Side-chain changes in a minibinder against putative pleckstrin-like domain-containing family A member 8

The site on this deuterostome protein is a largely helical surface where methionine, leucine and valine lie among charged residues. A binder has to cover the nonpolar stretch while accommodating the charges around it, here with two helices in 65 residues. All structures and outcomes come from computation, and none has been tested experimentally.

Target sequence: MPEMEGILYKWTNYVSGWQPRWFILDKGILAYYKSQDEVGQGCKGSVKLACCEIDVHGTDPTRVDLIIPGEQHFYVKGTSEAERQRWLVALGSAKACLTDSIVHQGKEESDSNMRSKMSELRLYCDLLMQQVASVKEACEERENNQM

Starting binder: SLEDNKREAQSVLAELRQGMRELRDVIRRGPAADEARTALRYKRAVYNATARHLRRVEAEIARRQ

Folding the sequences together gives this model.
């Protein structure tokens, strides 16, 4: 079973714009398909999370950018801020697991690399704390509905 | 600075520990336990990554002394 799946809008080009795609996150790979019906028929593309940076968009609360340094940017949108948040948590957690497989050069760490990594971890922490609030709220609502 | 980085990592670990305690309480209450278990798995992953990062920062501070 995949870690997460669902619809996100992907930027394609200036002619077609944002298009819905079925995304599947599994084992550090984010793959997308034209629709859910095409799963198993070859994906339209994929991103290895180990190779990208997750960038939370500054002004659009539904948008996340996946940046492959030096070359490729993937622009995606959730169907709502809440859905974007669920995807960010899943993506960040999956990416965090992958950092153990990165072998450093055995030299001193650069301050820039350490600062960048700390910023990434702070982002995931903040997203996870928002998730705690949501889970607690769901718990309270379900307890109230049992009366 | 590396010291700022260290302090931020320690802060993140403390925040994640508190969040994990809250999720364990939700699991004990029953409703939303499945959502809480999923969230706990995510927090544990980020916690472990942050702890590894803190160790790297501390090692670099020691190396530069």
């Amino acid at each position: 079973m995949p870690e997460m799946e669902g619809i996100l809008y992907k930027w394609t080009n200036y002619v077609s714009g944002w298009q819905p795609r079925w995304f599947i996150l599994d084992k550090g790979i984010l793959a997308y398909y034209k629709s859910q019906d095409e799963v198993g028929q070859g994906c339209k593309g994929s991103v290895k999370l180990a190779c990208c940076e997750i960038d939370v968009h500054g002004t659009d609360p539904t948008r996340v950018d996946l940046i492959i340094p030096g070359e490729q940017h993937f622009y995606v949108k959730g169907t709502s801020e809440a859905e974007r948040q669920r995807w960010l948590v899943a993506l960040g957690s999956a990416k965090a697991c992958l950092t153990d497989s990165i072998v450093h050069q055995g030299k001193e760490e650069s301050d820039s690399n350490m600062r960048s990594k700390m910023s990434e971890l702070r982002l995931y922490c903040d997203l996870l704390m928002q998730q705690v609030a949501s889970v607690k709220e769901a718990c309270e609502e379900r307890e109230n509905n049992q009366m | 600075s590396l010291e700022d980085n260290k302090r931020e990592a320690q802060s993140v670990l403390a925040e994640l520990r508190q969040g994990m305690r809250e999720l364990r309480d939700v699991i004990r209450r029953g409703p939303a336990a499945d959502e809480a278990r999923t969230a706990l798995r995510y927090k544990r992953a980020v916690y472990n990554a942050t702890a590894r990062h803190l160790r790297r920062v501390e090692a670099e501070i020691a190396r530069r002394q």

Each trial mutates the template, the best design so far, and is compared with it.

Trial 1 makes N5I+K43V. In the binder's first helix, Asn5 hydrogen-bonds to the backbone of target Met114 and touches Met118; in the second, Lys43 bonds to the backbone of target Leu128 and contacts Leu128 and Val132. The pair is predicted to boost binding and enters the template. Ile5 lies against target Met114, Arg115 and Met118, while Val43 retains Leu128. Nonpolar side chains probably suit these greasy surroundings, although neither mutation can be credited alone.

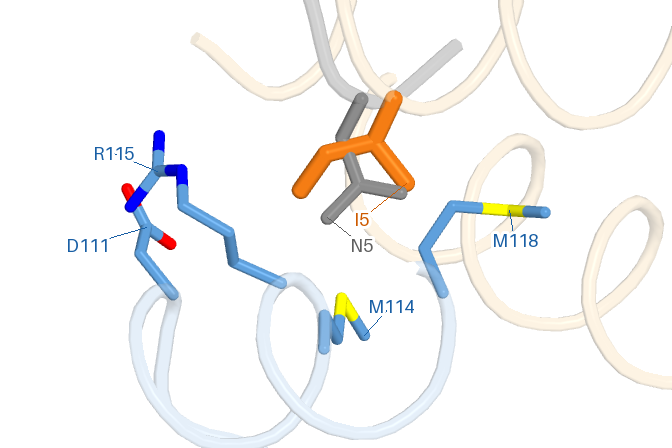
N5I near target Met114, Arg115 and Met118, with the old side chain gray, the new one orange and target residues blue. These views use one predicted model apiece and draw its polar contacts as dashes; the discussion ignores those that don't recur across predictions.

Trial 2 makes Y42R+H53F in the second helix. Tyr42 covers target Val89, Ala90, Ser93 and Leu128, while His53 bonds to the backbone of target Met114 and touches Met114, Lys117, Met118 and Leu121. Predicted affinity is essentially unchanged, so the template stays. Arg42 gives up target Val89 and Leu128 but forms a salt bridge with Glu3; Phe53 keeps the histidine's neighbors without its hydrogen bond. Gains and losses may cancel.

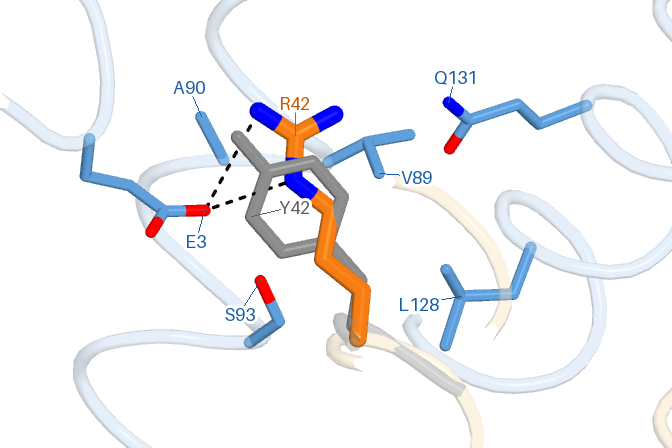
Y42R near target Glu3, Val89, Ala90, Ser93 and Leu128.

Trial 3 tests H53F alone, replacing the ring that sits among target Met114, Lys117, Met118 and Leu121. The variant is expected to bind about as well as the template and is set aside. Phenylalanine contacts the same residues, suggesting that the backbone hydrogen bond is dispensable when a ring fills this space.

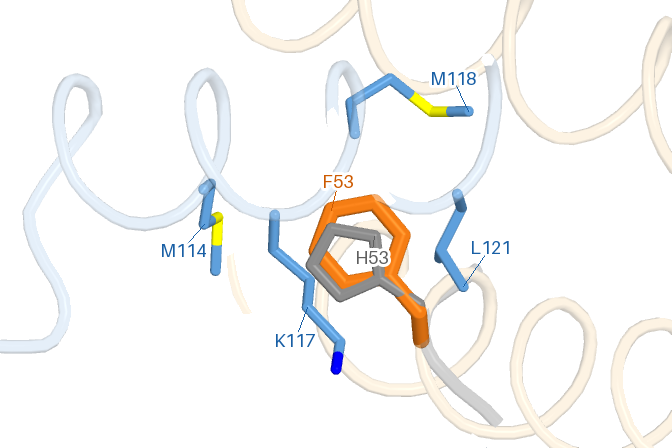
H53F among target Met114, Lys117, Met118 and Leu121.

Trial 4 makes R41K, where the second helix only grazes target Glu3. Predicted affinity holds level, and Arg41 stays. The lysine finds no lasting partner, so this position probably contributes little.

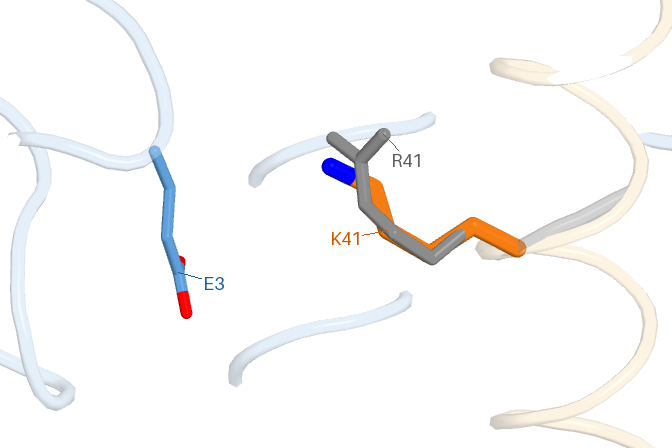
R41K near target Glu3.

In trial 5, L2Q replaces a leucine near the binder's amino terminus that rests against target Asp111. No appreciable change in binding is predicted, and the template is kept. Gln2 hydrogen-bonds to the aspartate, but an exposed bond of this kind competes with water and may yield little.

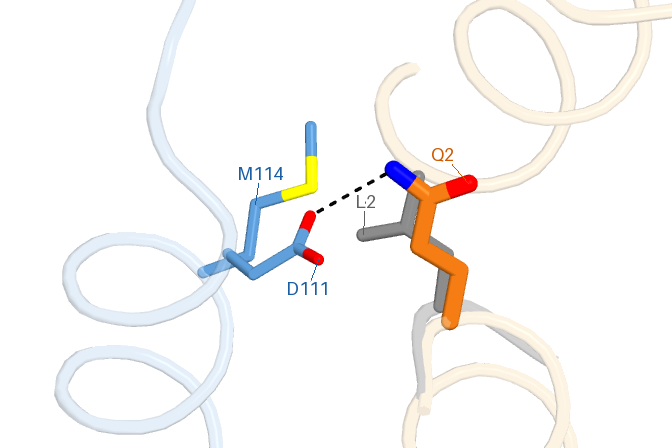
L2Q near target Asp111 and Met114.

Trial 6, L2H, alters the same leucine beside target Asp111. The result is expected to be a comparable binder and is not retained. His2 both touches and hydrogen-bonds to the aspartate, yet this peripheral position appears indifferent among the residues tried.

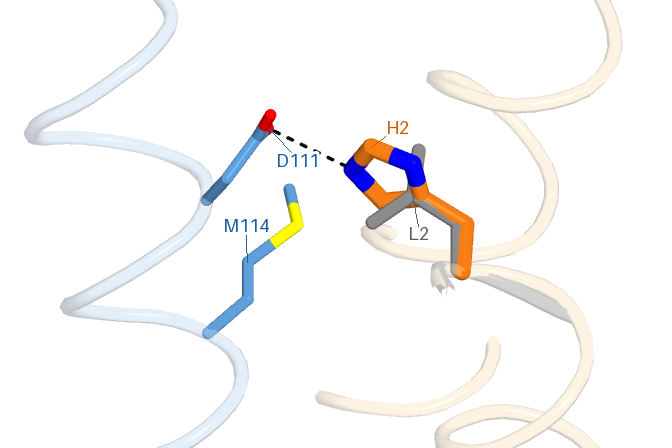
L2H near target Asp111 and Met114.

Trial 7 makes I5M, where the isoleucine meets target Met114, Arg115 and Met118. Predicted affinity stays about the same, and Ile5 remains. Methionine reaches the same partners, consistent with a need for nonpolar bulk more than a particular shape.

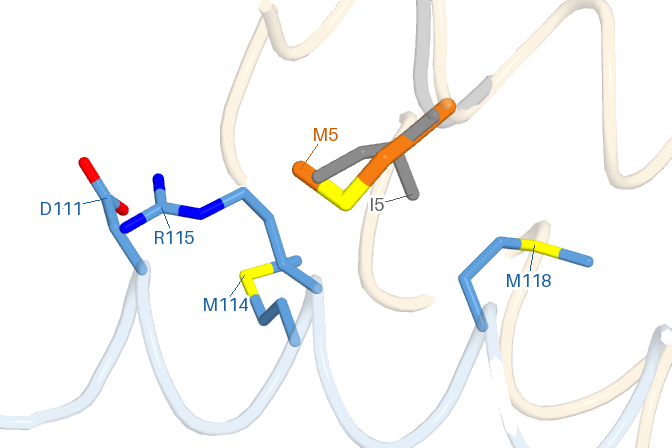
I5M beside target Met114, Arg115 and Met118.

Trial 8 applies E35D to a second-helix glutamate that touches target Val135 and pairs with Arg142. The mutation is predicted to leave binding much as it is and is dropped. Aspartate preserves both interactions, so the shorter acid seems to reach far enough.

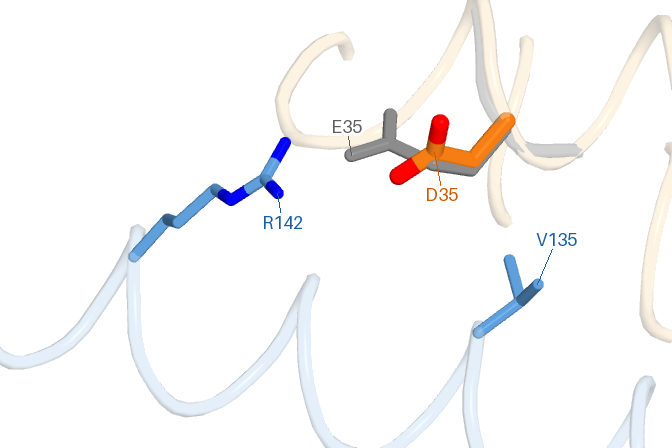
E35D beside target Val135 and Arg142.

Trial 9 makes Y42Q, removing the ring that lies over target Val89, Ala90, Ser93 and Leu128. Predicted affinity increases, and Gln42 joins the template. Glutamine touches only Val89 and Ser93, so added contact does not explain the gain. A slimmer, neutral side chain that still reaches Val89 may fit more comfortably.

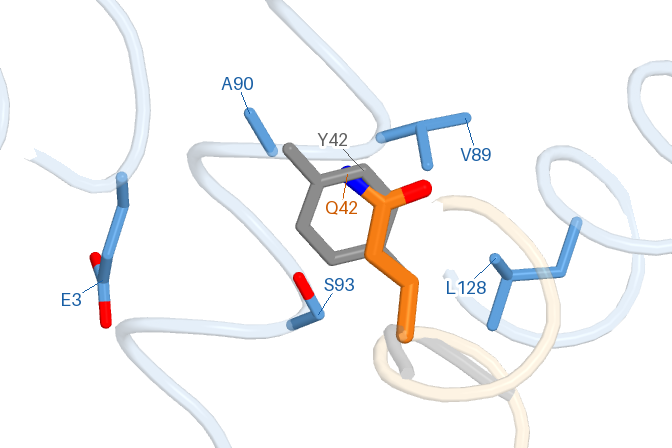
Y42Q near target Val89, Ala90, Ser93 and Leu128.

Trial 10 introduces G19L midway along the first helix, where glycine is only marginally in contact with target Met129 and Val132. This design is expected to be a stronger binder and becomes the template. Leu19 nestles against target Leu128, Met129 and Val132. It probably fills a hydrophobic gap, and leucine also favors a helix more than glycine does.

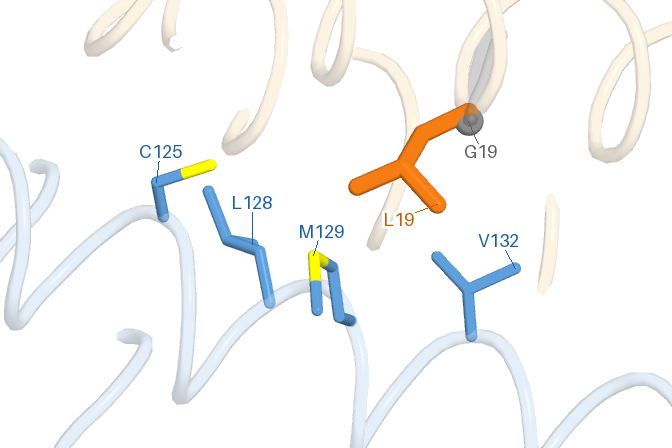
G19L facing target Leu128, Met129 and Val132.

Trial 11 makes S11E in the first helix, at a serine that just brushes target Arg122. The effect on predicted affinity is negligible, and Ser11 stays. Despite its complementary charge, the glutamate hardly engages the arginine, perhaps because binder Glu8 and Glu15 are already close by.

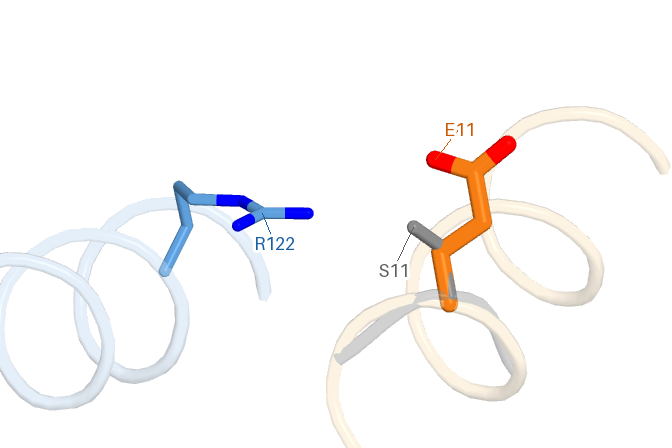
S11E near target Arg122.

Trial 12, M20Q, changes a first-helix methionine with no persistent target partner. Binding is predicted to be similar, so the template stands. Gln20 also stays clear of the target, as expected of a position outside the interface.

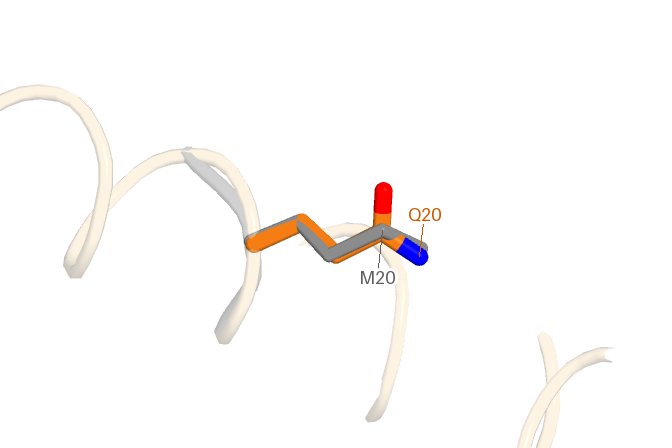
M20Q, with no target residue near enough to draw.

Trial 13 makes A39L in the second helix, where the alanine has no stable contact with the target. The mutation is predicted to boost binding and is carried forward. Leu39 reaches target Gln131, Val132 and Val135. The longer side chain likely buries valine surface that alanine leaves uncovered, next to the patch occupied by binder Leu19.

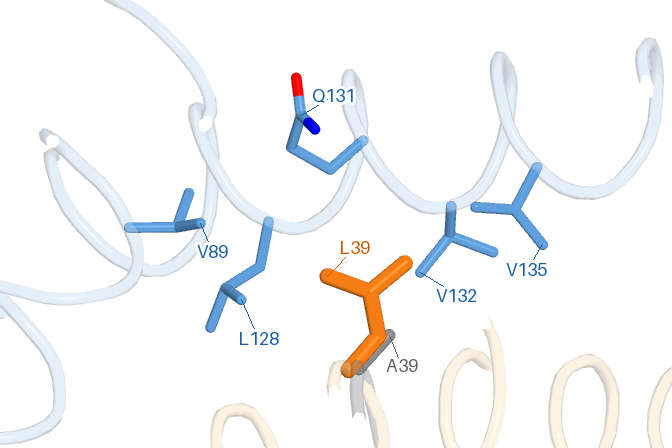
A39L facing target Gln131, Val132 and Val135.

Trial 14 combines I5E+A9Y in the first helix. Ile5 contacts target Met114, Arg115 and Met118, and Ala9 sits against Met118. Predicted affinity decreases sharply, and the pair is discarded. Glu5 keeps only Arg115, while Tyr9 touches Met118 and hydrogen-bonds to the backbone of Met114 and Met118. Binder Leu2, Val12 and Glu15 lose contact with target Asp111, Met118 and Cys125, respectively. The charge may uncover the methionines, or the ring may push the helix away; the trial cannot separate these effects.

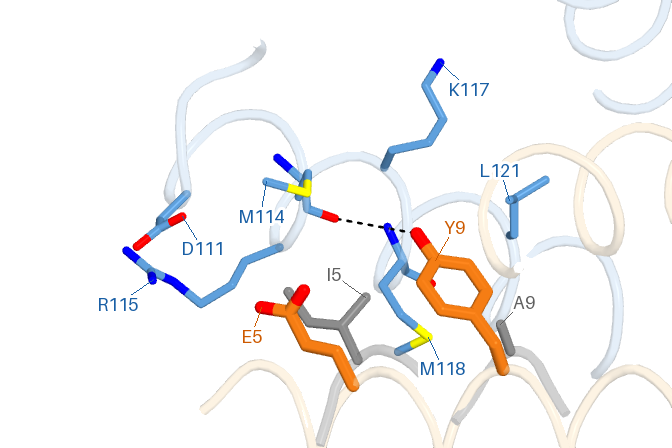
I5E+A9Y near target Met114, Arg115 and Met118.

Trial 15 makes Q42S, shortening the side chain that touches target Val89 and Ser93. The variant is expected to be a much weaker binder, so Gln42 stays. Serine hydrogen-bonds to Ser93 but no longer reaches Val89. Arginine also lacked that contact without an evident penalty relative to tyrosine, so serine may simply be too short to cover this area.

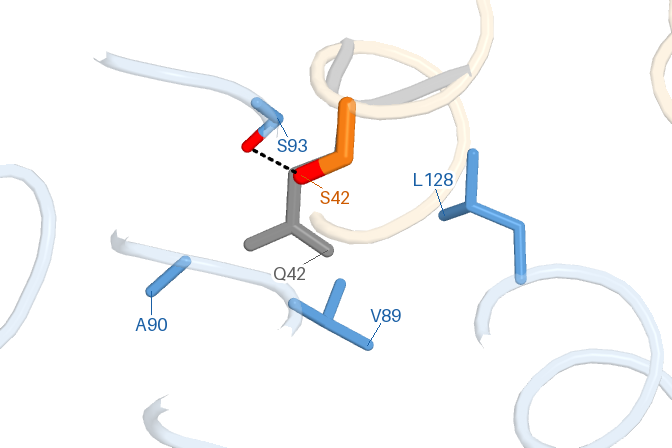
Q42S near target Val89 and Ser93.

Trial 16 applies E15Q to a first-helix glutamate that forms a salt bridge with target Arg122, touches Cys125 and lies near the like-charged Asp126. The mutation is predicted to diminish binding and is not adopted. Gln15 keeps a hydrogen bond to Arg122 but loses the ion pair and the Cys125 contact. These apparently matter more than relief from repulsion by Asp126.

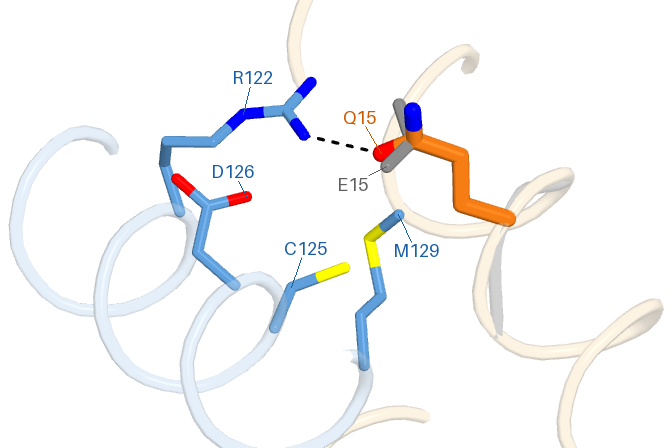
E15Q near target Arg122, Cys125 and Asp126.

The best design is the template from trial 13, carrying N5I+G19L+A39L+Y42Q+K43V. It is expected to be a far stronger binder than the starting design, and its interface is modelled with confidence.

Final binder: SLEDIKREAQSVLAELRQLMRELRDVIRRGPAADEARTLLRQVRAVYNATARHLRRVEAEIARRQ

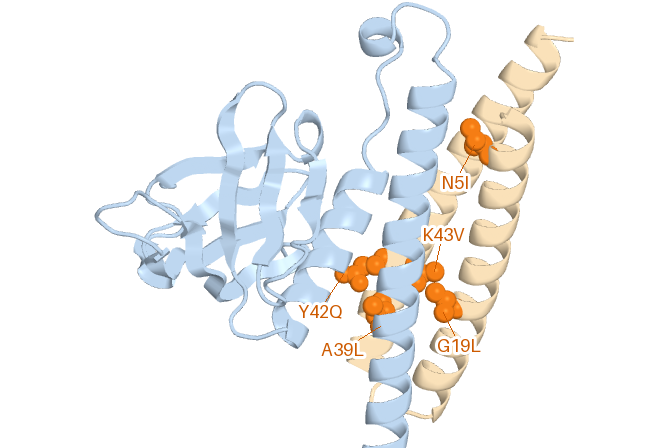
The final complex, with the target pale blue, the binder pale orange and side chains that differ from the start as orange spheres.

The predictions favor nonpolar coverage along the target helix running from Met114 to Val135. Leucines at binder positions 19 and 39 cover the patch of target Leu128, Met129, Val132 and Val135, with binder Val43 alongside. The target's Met114 and Met118 are well served by isoleucine or methionine at binder position 5 and histidine or phenylalanine at 53. Glutamine is the best residue tried at position 42, opposite target Val89 and Ser93. Glutamate is favored at binder position 15 for target Arg122, and either acid serves at 35 for target Arg142.

The changes tried at binder positions 2, 11, 20 and 41 offer little. The predictions argue against serine at 42, removing the charge at 15, and combining glutamate at 5 with tyrosine at 9.